Scientist: The target is a bacterial DUF1858 domain-containing protein: MITKDMTVGQVLRSYPQTVQTFLELGMHCLGCPSSTMESIEGAALTHGKKPDELVEKLNKVIAAN

The starting antibody Fv, numbered sequentially along each chain, is: VH: EVQLVESGGGLVQPGGSLRLSCAASGFTFSSFFMNWVRQAPGKGLEWVGEIRTKQFSYTTHYAESVKGRFTISRDDSKNSLYLQMNSLKTEDTAVYYCARDNVGLPDAEPEEDQSGPWGQGTTVTVSS VL: DIVMTQTPLSLSVTPGQPASISCKSSQSLAGWPLDMFLNWVLQKPGQSPQRLIYEASNRASGVPDRFSGSGSGTDFTLKISRVEAEDVGVYYCMQELGHVTFGQGTKLEIK

Backbone model:
């Protein structure tokens, strides 16, 4: 289960199917350190989304697989 | 300075057991996925297994060659990684390394040298 | 498991000449050409392995600029523009998506 304090990099490593969700959020360089080290909470806030909403979407993606 | 120090290697007979330890220092151990990697004499590197963090429920994964015989654990309060090896075979003879996973982790220094967070290795010899 | 296949397995190079090592993965990594999970590792004689290149093309700190990584998808290349004596050792490609896997290694020797 994905939580808001996880980093983008660890989520992508653990759940590769989440890559499209981060691209749709507006992250341009998923392989860059500034992206991979950012928390899920930070990524949501940077892109104008609620952290709980992003976490829910990510968990739906990993549950569907 | 990031350091990983393996210990617990030795000579053991086939079918025996051995427990390896890896002491970590110089980084926030609890934030990093950890791996065991081995190298048989004169051979290449072989991944043995991994353990993830508390946030990922400490999930473990193993190479097929060791699955069911080896168990990885960690104690974040002691900054320590462990490998329990049971039912040892002669093909398990190798130098065993612990290694920090550096991909996309909340390291305090993202531009810092990540080239060497491998230990010096500990030698396991399985022989009659 | 993702199989990593290196070519050549052995390389003998005159100092000052270029060298090139290829690494191919058995599958593309999650539909993303996954530069973020591909590493190159060097094991010098008598030493522990050390990372040279992370995320396919980024040099680790202290690694000379004569080393460069490139590629995407399933095809990756490590190049040494001018081989020096200190470059001898065994080079491995390594991927970290899901489970870590290594190529077979490429032994670099000075001719």
């Amino acid at each position: 289960m994905i939580t808001k304090d996880m980093t983008v990099g660890q989520v992508l490593r653990s759940y590769p199917q989440t890559v499209q969700t981060f691209l749709e959020l507006g992250m341009h360089c998923l392989g860059c350190p500034s992206s991979t080290m950012e928390s899920i909470e930070g990524a949501a806030l940077t892109h104008g989304k609620k952290p709980d909403e992003l976490v829910e979407k990510l968990n739906k993606v990993i549950a569907a697989n | 300075e990031v350091q990983l120090v393996e210990s617990g290697g030795g000579l053991v007979q086939p079918g025996g057991s051995l427990r390896l330890s890896c002491a970590a220092s110089g980084f926030t151990f609890s934030s990093f996925f950890m791996n065991w990697v081995r190298q048989a004499p004169g051979k290449g590197l072989e991944w043995v297994g991994e353990i993830r963090t508390k946030q990922f429920s400490y999930t473990t994964h193993y190479a097929e060659s060791v699955k069911g015989r080896f168990t990885i654990s960690r104690d974040d309060s002691k900054n320590s990684l462990y490998l329990q090896m049971n039912s040892l075979k002669t093909e398990d003879t190798a130098v065993y390394y612990c290694a920090r996973d550096n991909v996309g982790l909340p390291d305090a220094e993202p531009e810092e040298d990540q080239s060497g967070p491998w230990g010096q290795g500990t030698t396991v010899t399985v022989s009659s | 498991d993702i199989v990593m296949t290196q070519t050549p397995l052995s390389l003998s190079v005159t100092p000052g000449q270029p060298a090139s090592i290829s690494c191919k993965s058995s599958q593309s990594l999650a539909g993303w050409p996954l530069d973020m999970f591909l590493n190159w590792v060097l094991q010098k004689p008598g030493q522990s392995p050390q990372r040279l290149i992370y995320e396919a093309s980024n040099r680790a700190s202290g690694v000379p600029d004569r080393f460069s990584g490139s590629g995407s998808g399933t095809d990756f290349t490590l190049k040494i523009s001018r081989v020096e004596a200190e470059d001898v050792g065994v080079y491995y490609c390594m991927q970290e998506l899901g489970h870590v896997t290594f190529g077979q290694g490429t032994k670099l020797e000075i001719k």

All structures and effects on binding are computed estimates, untested by experiment.

What does heavy-chain P106L do?

Colleague: It comes out behind in the prediction, so the start remains the working design. Leucine removes proline's backbone constraint in CDR-H3, but neither version docks reliably, so contacts cannot explain the loss.

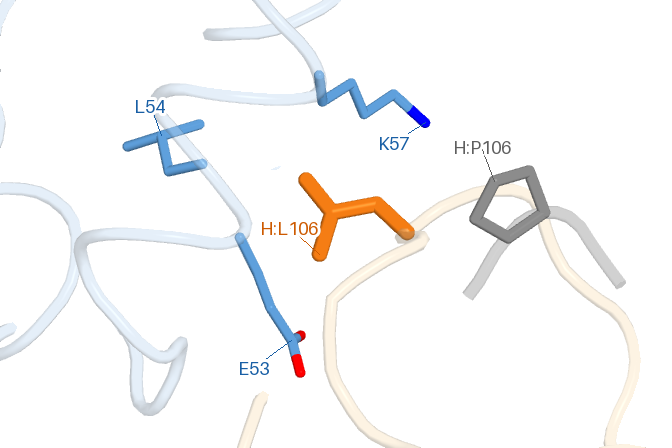
Heavy-chain P106L is overlaid near target E53, L54 and K57, with the old side chain gray, the new one orange and target residues blue. Dashes in these pictures mark polar contacts in a single prediction; the description keeps to bonds found in a majority of the models.

Scientist: What about light-chain G31S/W32L?

Colleague: Predicted affinity is higher, and this becomes the working design. The antibody now has a credible placement, though neither new CDR-L1 residue consistently touches the target. Replacing flexible glycine and bulky tryptophan may help indirectly through loop shape, but their contributions cannot be separated.

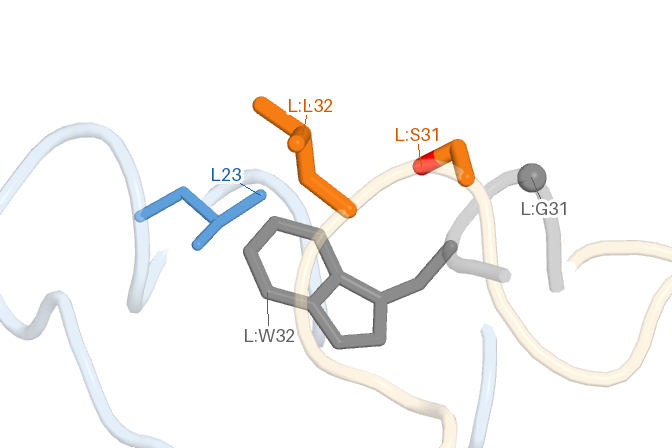
Light-chain G31S/W32L is shown near target L23, with the old binder laid onto the new pose.

Scientist: And light-chain E96L/L97K?

Colleague: That is a predicted loss. In the working design's CDR-L3, E96 grazes target R13 and L97 rests against target P16. The mutant has no dependable placement. Removing a negative charge near arginine while putting a positive one at a hydrophobic contact plausibly suits neither site.

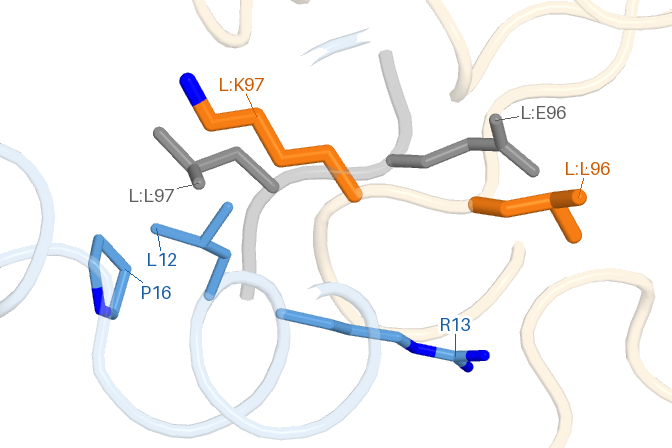
Light-chain E96L/L97K is shown with target L12, R13 and P16.

Scientist: How does heavy-chain V103T fare?

Colleague: It is expected to be a weaker binder. This CDR-H3 valine sits against target G9 and R13, and with threonine the docking becomes uncertain. The two side chains have similar shapes, so swapping a methyl for a hydroxyl suggests that polarity is unwelcome here.

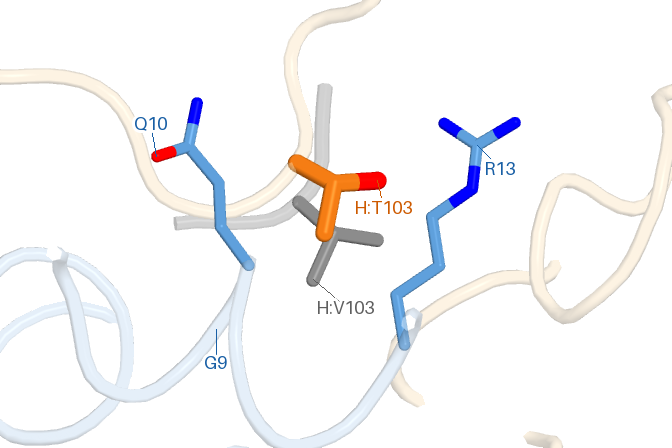
Heavy-chain V103T is shown with target G9, Q10 and R13.

Scientist: What happens with light-chain E96Y?

Colleague: Predicted affinity is lower. Glutamate only brushes target R13, yet the tyrosine mutant cannot be placed reliably. As with leucine at this position, the lost negative charge may matter, and the ring may also be hard to fit.

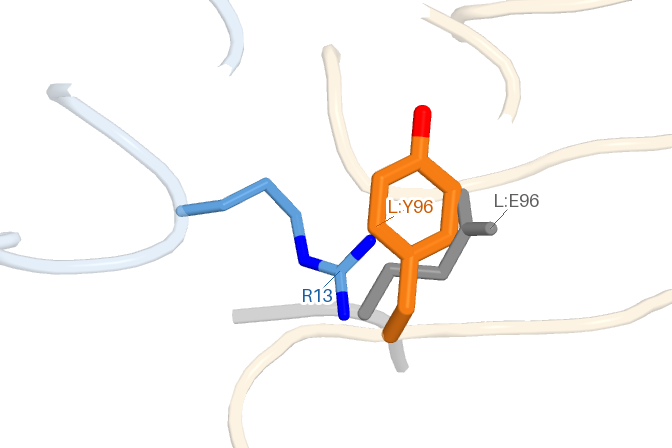
Light-chain E96Y appears beside target R13.

Scientist: And light-chain P33Y/L34G?

Colleague: The predicted loss is large. Neither original CDR-L1 residue holds a consistent target contact, and the mutant's docking is unresolved, so contacts offer no explanation. Losing proline while gaining glycine could loosen the loop.

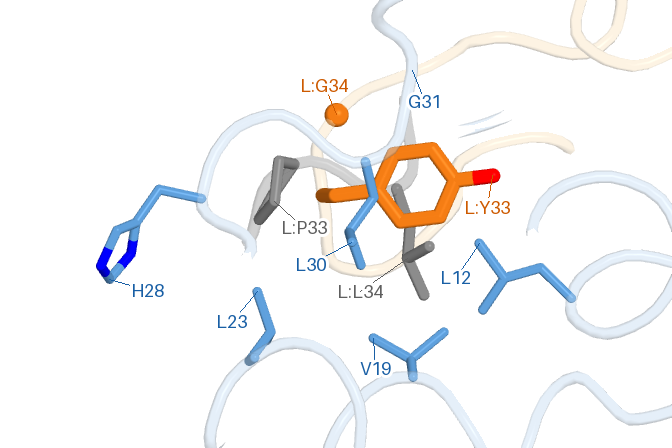
Light-chain P33Y/L34G is shown with target L12, V19, L23, H28, L30 and G31.

Scientist: What does heavy-chain G104H/L105V do?

Colleague: The pair is predicted to be deleterious. In CDR-H3, the G104 backbone hydrogen-bonds to target T7, while L105 skims target Q10 and M37. The mutant finds no convincing placement. Histidine may crowd the turn, or branched valine may restrict it.

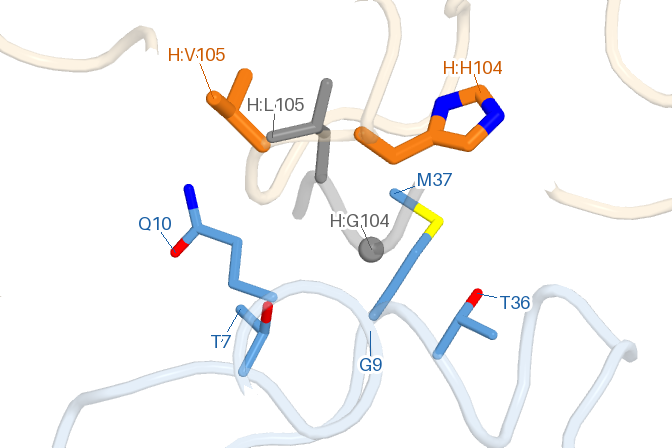
Heavy-chain G104H/L105V is shown with target T7, G9, Q10, T36 and M37.

Scientist: How about heavy-chain D101W with light-chain G98W?

Colleague: It comes out far behind in the prediction. Both original residues hold target R13: heavy-chain D101 through packing and a salt bridge, light-chain G98 through backbone hydrogen bonds. With the tryptophans, the complex is no longer well defined. They remove a charge partner and probably crowd the space around the arginine.

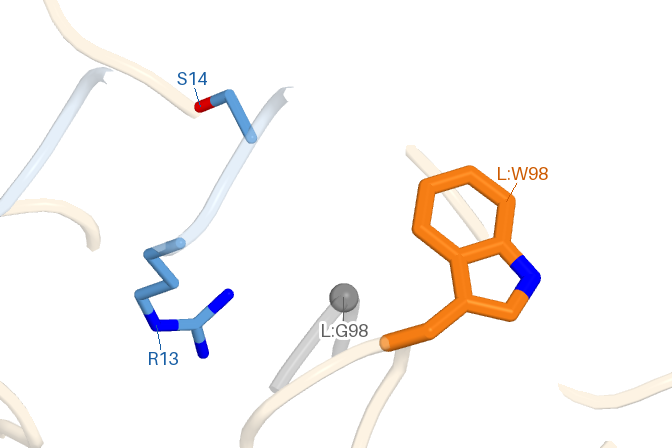
Light-chain G98W is shown near target R13 and S14, with the mutant laid onto the earlier design's pose.

Scientist: And light-chain L97F/H99W?

Colleague: This mutant is expected to be a weaker binder. Light-chain L97 lies against target P16, and neighboring H99 lightly touches target R13. Larger aromatic side chains may overfill this part of CDR-L3, though the mutant's placement is too uncertain to tell.

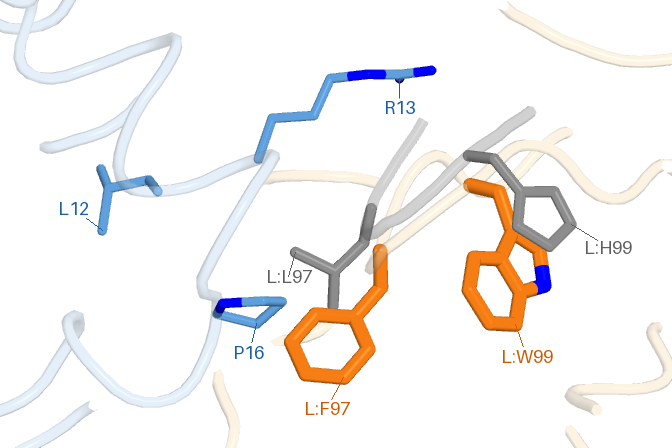
Light-chain L97F/H99W appears with target L12, R13 and P16.

Scientist: What about light-chain G98W/V100W?

Colleague: It gives a predicted loss. Light-chain W98 gains packing against target P16 and still hydrogen-bonds to target R13, but glycine's backbone-to-backbone bond with that arginine disappears. Light-chain position 100 only grazes the arginine either way. The added bulk may not repay the disturbed backbone pairing. The loss is smaller than when G98W accompanies heavy-chain D101W, which is consistent with that salt bridge mattering.

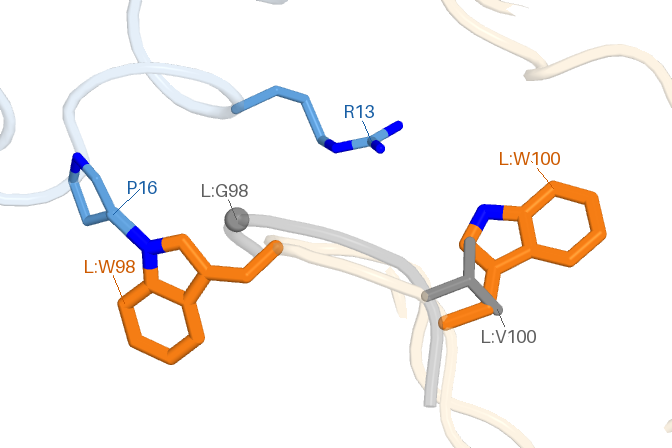
Light-chain G98W/V100W is shown with target R13 and P16.

Scientist: How does heavy-chain L105G fare?

Colleague: It gives a large predicted gain and becomes the working design. Leucine makes only glancing contact with target Q10 and M37, and glycine does likewise with target T7 and Q10. Heavy-chain D101 even loses its packing against target R13, while keeping the salt bridge. These contacts do not explain the gain. Glycine may let CDR-H3 turn more comfortably, shedding a side chain that contributes little.

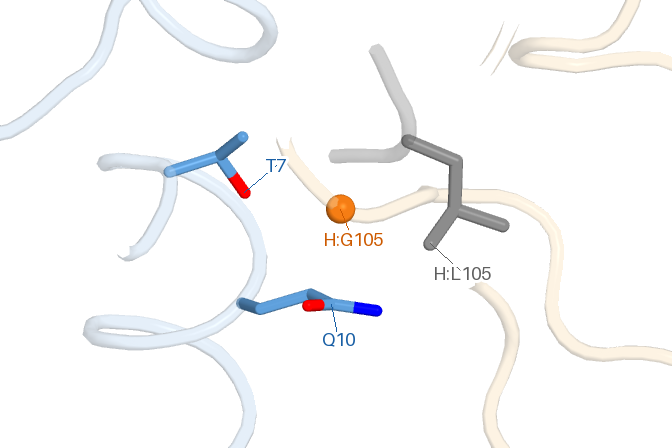
Heavy-chain L105G is shown near target T7 and Q10, with the old binder laid onto the new pose.

Scientist: And heavy-chain G104Y with light-chain L97F?

Colleague: Predicted affinity is much lower. Heavy-chain Y104 keeps the backbone bond to target T7 and adds packing against target M37. Light-chain F97 retains target P16 and reaches V19, while heavy-chain V103 gains packing against target Q10. The added contacts do not account for a loss. Strain from replacing glycine or accommodating the rings might.

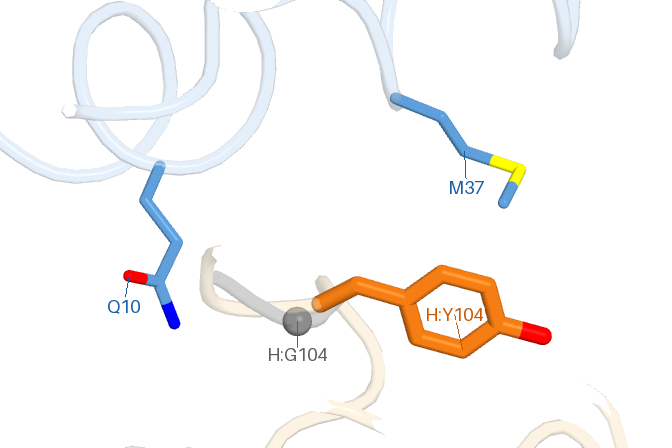
Heavy-chain G104Y appears with target Q10 and M37.

Scientist: What about heavy-chain D113K with light-chain A30P?

Colleague: The pair is predicted to be beneficial and joins the working design. In CDR-H3, lysine keeps aspartate's packing against target M37 and adds a hydrogen bond to target T36, plausibly through its longer reach. Heavy-chain V103 also settles against target Q10, and light-chain M36 against target T36. Light-chain position 30 has no lasting contact before or after, but proline could stiffen CDR-L1, so neither mutation gets sole credit.

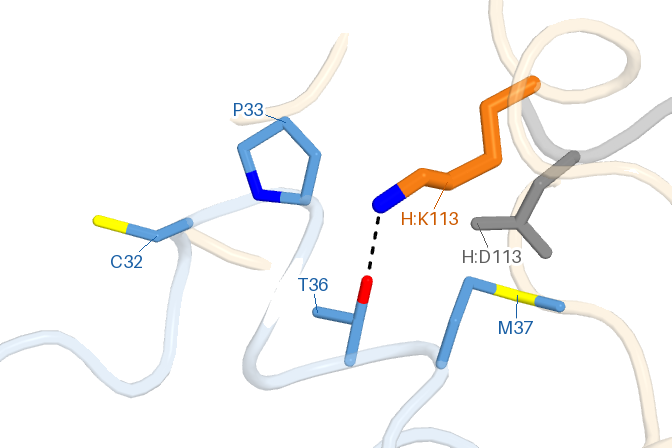
Heavy-chain D113K is shown with target C32, P33, T36 and M37.

Scientist: What does heavy-chain G104Y do alongside light-chain E55Q?

Colleague: That mutant is expected to be a much weaker binder. Tyrosine lies against target T36 and M37 and hydrogen-bonds to T36, but the backbone bond to target T7 is gone. Heavy-chain K113 loses its bond to target T36, and heavy-chain V103 loses both its packing against target G9 and its backbone bond to target Q10. In CDR-L2, position 55 merely shifts a faint contact from target T36 to G31. The ring may displace CDR-H3. Both mutants carrying G104Y suffer large predicted losses, though neither isolates it.

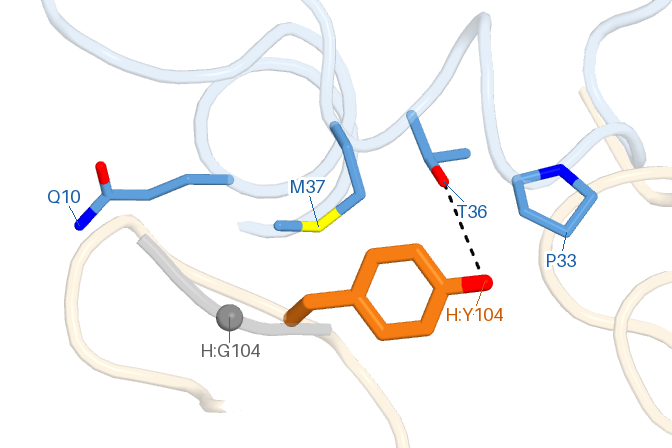
Heavy-chain G104Y is shown with target Q10, P33, T36 and M37.

Scientist: And heavy-chain V103I with light-chain G98S?

Colleague: It comes out behind in the prediction. Isoleucine keeps the contact with target G9 and the backbone bond to target Q10, but trades packing against Q10 for target T36. Heavy-chain P106 gains contact with target D5. Meanwhile, light-chain S98 loses glycine's hydrogen bonds to target R13 and has no stable contact left. That seems a likely cost, although isoleucine may contribute.

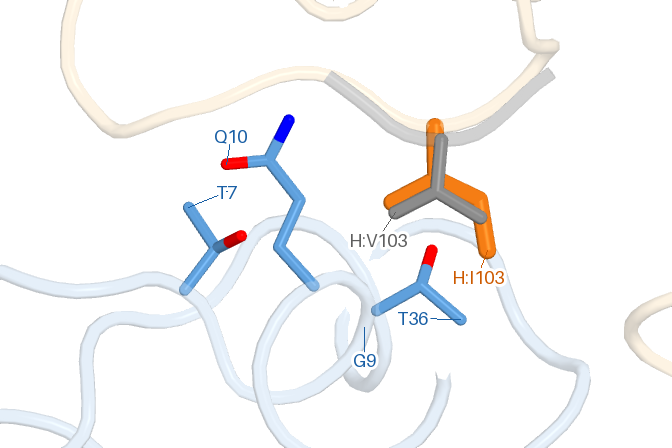
Heavy-chain V103I appears with target T7, G9, Q10 and T36.

Scientist: Which design is best overall?

Colleague: The one carrying heavy-chain L105G/D113K and light-chain A30P/G31S/W32L. It comes out far ahead of the start in the prediction, with a confidently modeled interface.

Its sequence is: VH: EVQLVESGGGLVQPGGSLRLSCAASGFTFSSFFMNWVRQAPGKGLEWVGEIRTKQFSYTTHYAESVKGRFTISRDDSKNSLYLQMNSLKTEDTAVYYCARDNVGGPDAEPEEKQSGPWGQGTTVTVSS VL: DIVMTQTPLSLSVTPGQPASISCKSSQSLPSLPLDMFLNWVLQKPGQSPQRLIYEASNRASGVPDRFSGSGSGTDFTLKISRVEAEDVGVYYCMQELGHVTFGQGTKLEIK

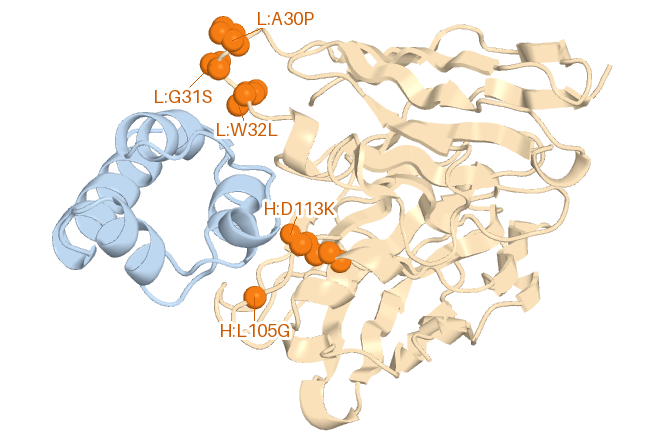
The whole final complex shows the target in pale blue and the binder in pale orange, with side chains that differ from the start as orange spheres.

Scientist: What does this target want from a binder?

Colleague: The predictions favor surrounding target R13 with acidic, aromatic and backbone partners. Heavy-chain E50 and D101 form salt bridges to it, despite the nearby positive charge of heavy-chain R52. Heavy-chain F33 and light-chain F37 lie against it, and the backbones of light-chain E96 and G98 hydrogen-bond to it.

Nearby, they favor modest hydrophobic side chains: heavy-chain V103 against target G9 and Q10, and light-chain L97 against target P16. Heavy-chain F56, never varied here, covers target M6, Q10, S14 and Y15, while light-chain P33 meets target V19 and light-chain M36 meets target L12 and T36. Glycine is favored at heavy-chain 104 and 105, beside target T7, and a long hydrogen-bond donor at heavy-chain 113 appears to suit target T36.

The predictions argue against removing the acids near target R13, making heavy-chain 103 polar, or adding side chains at heavy-chain G104 and light-chain G98. At those glycines, a close backbone fit seems worth more than extra contact area.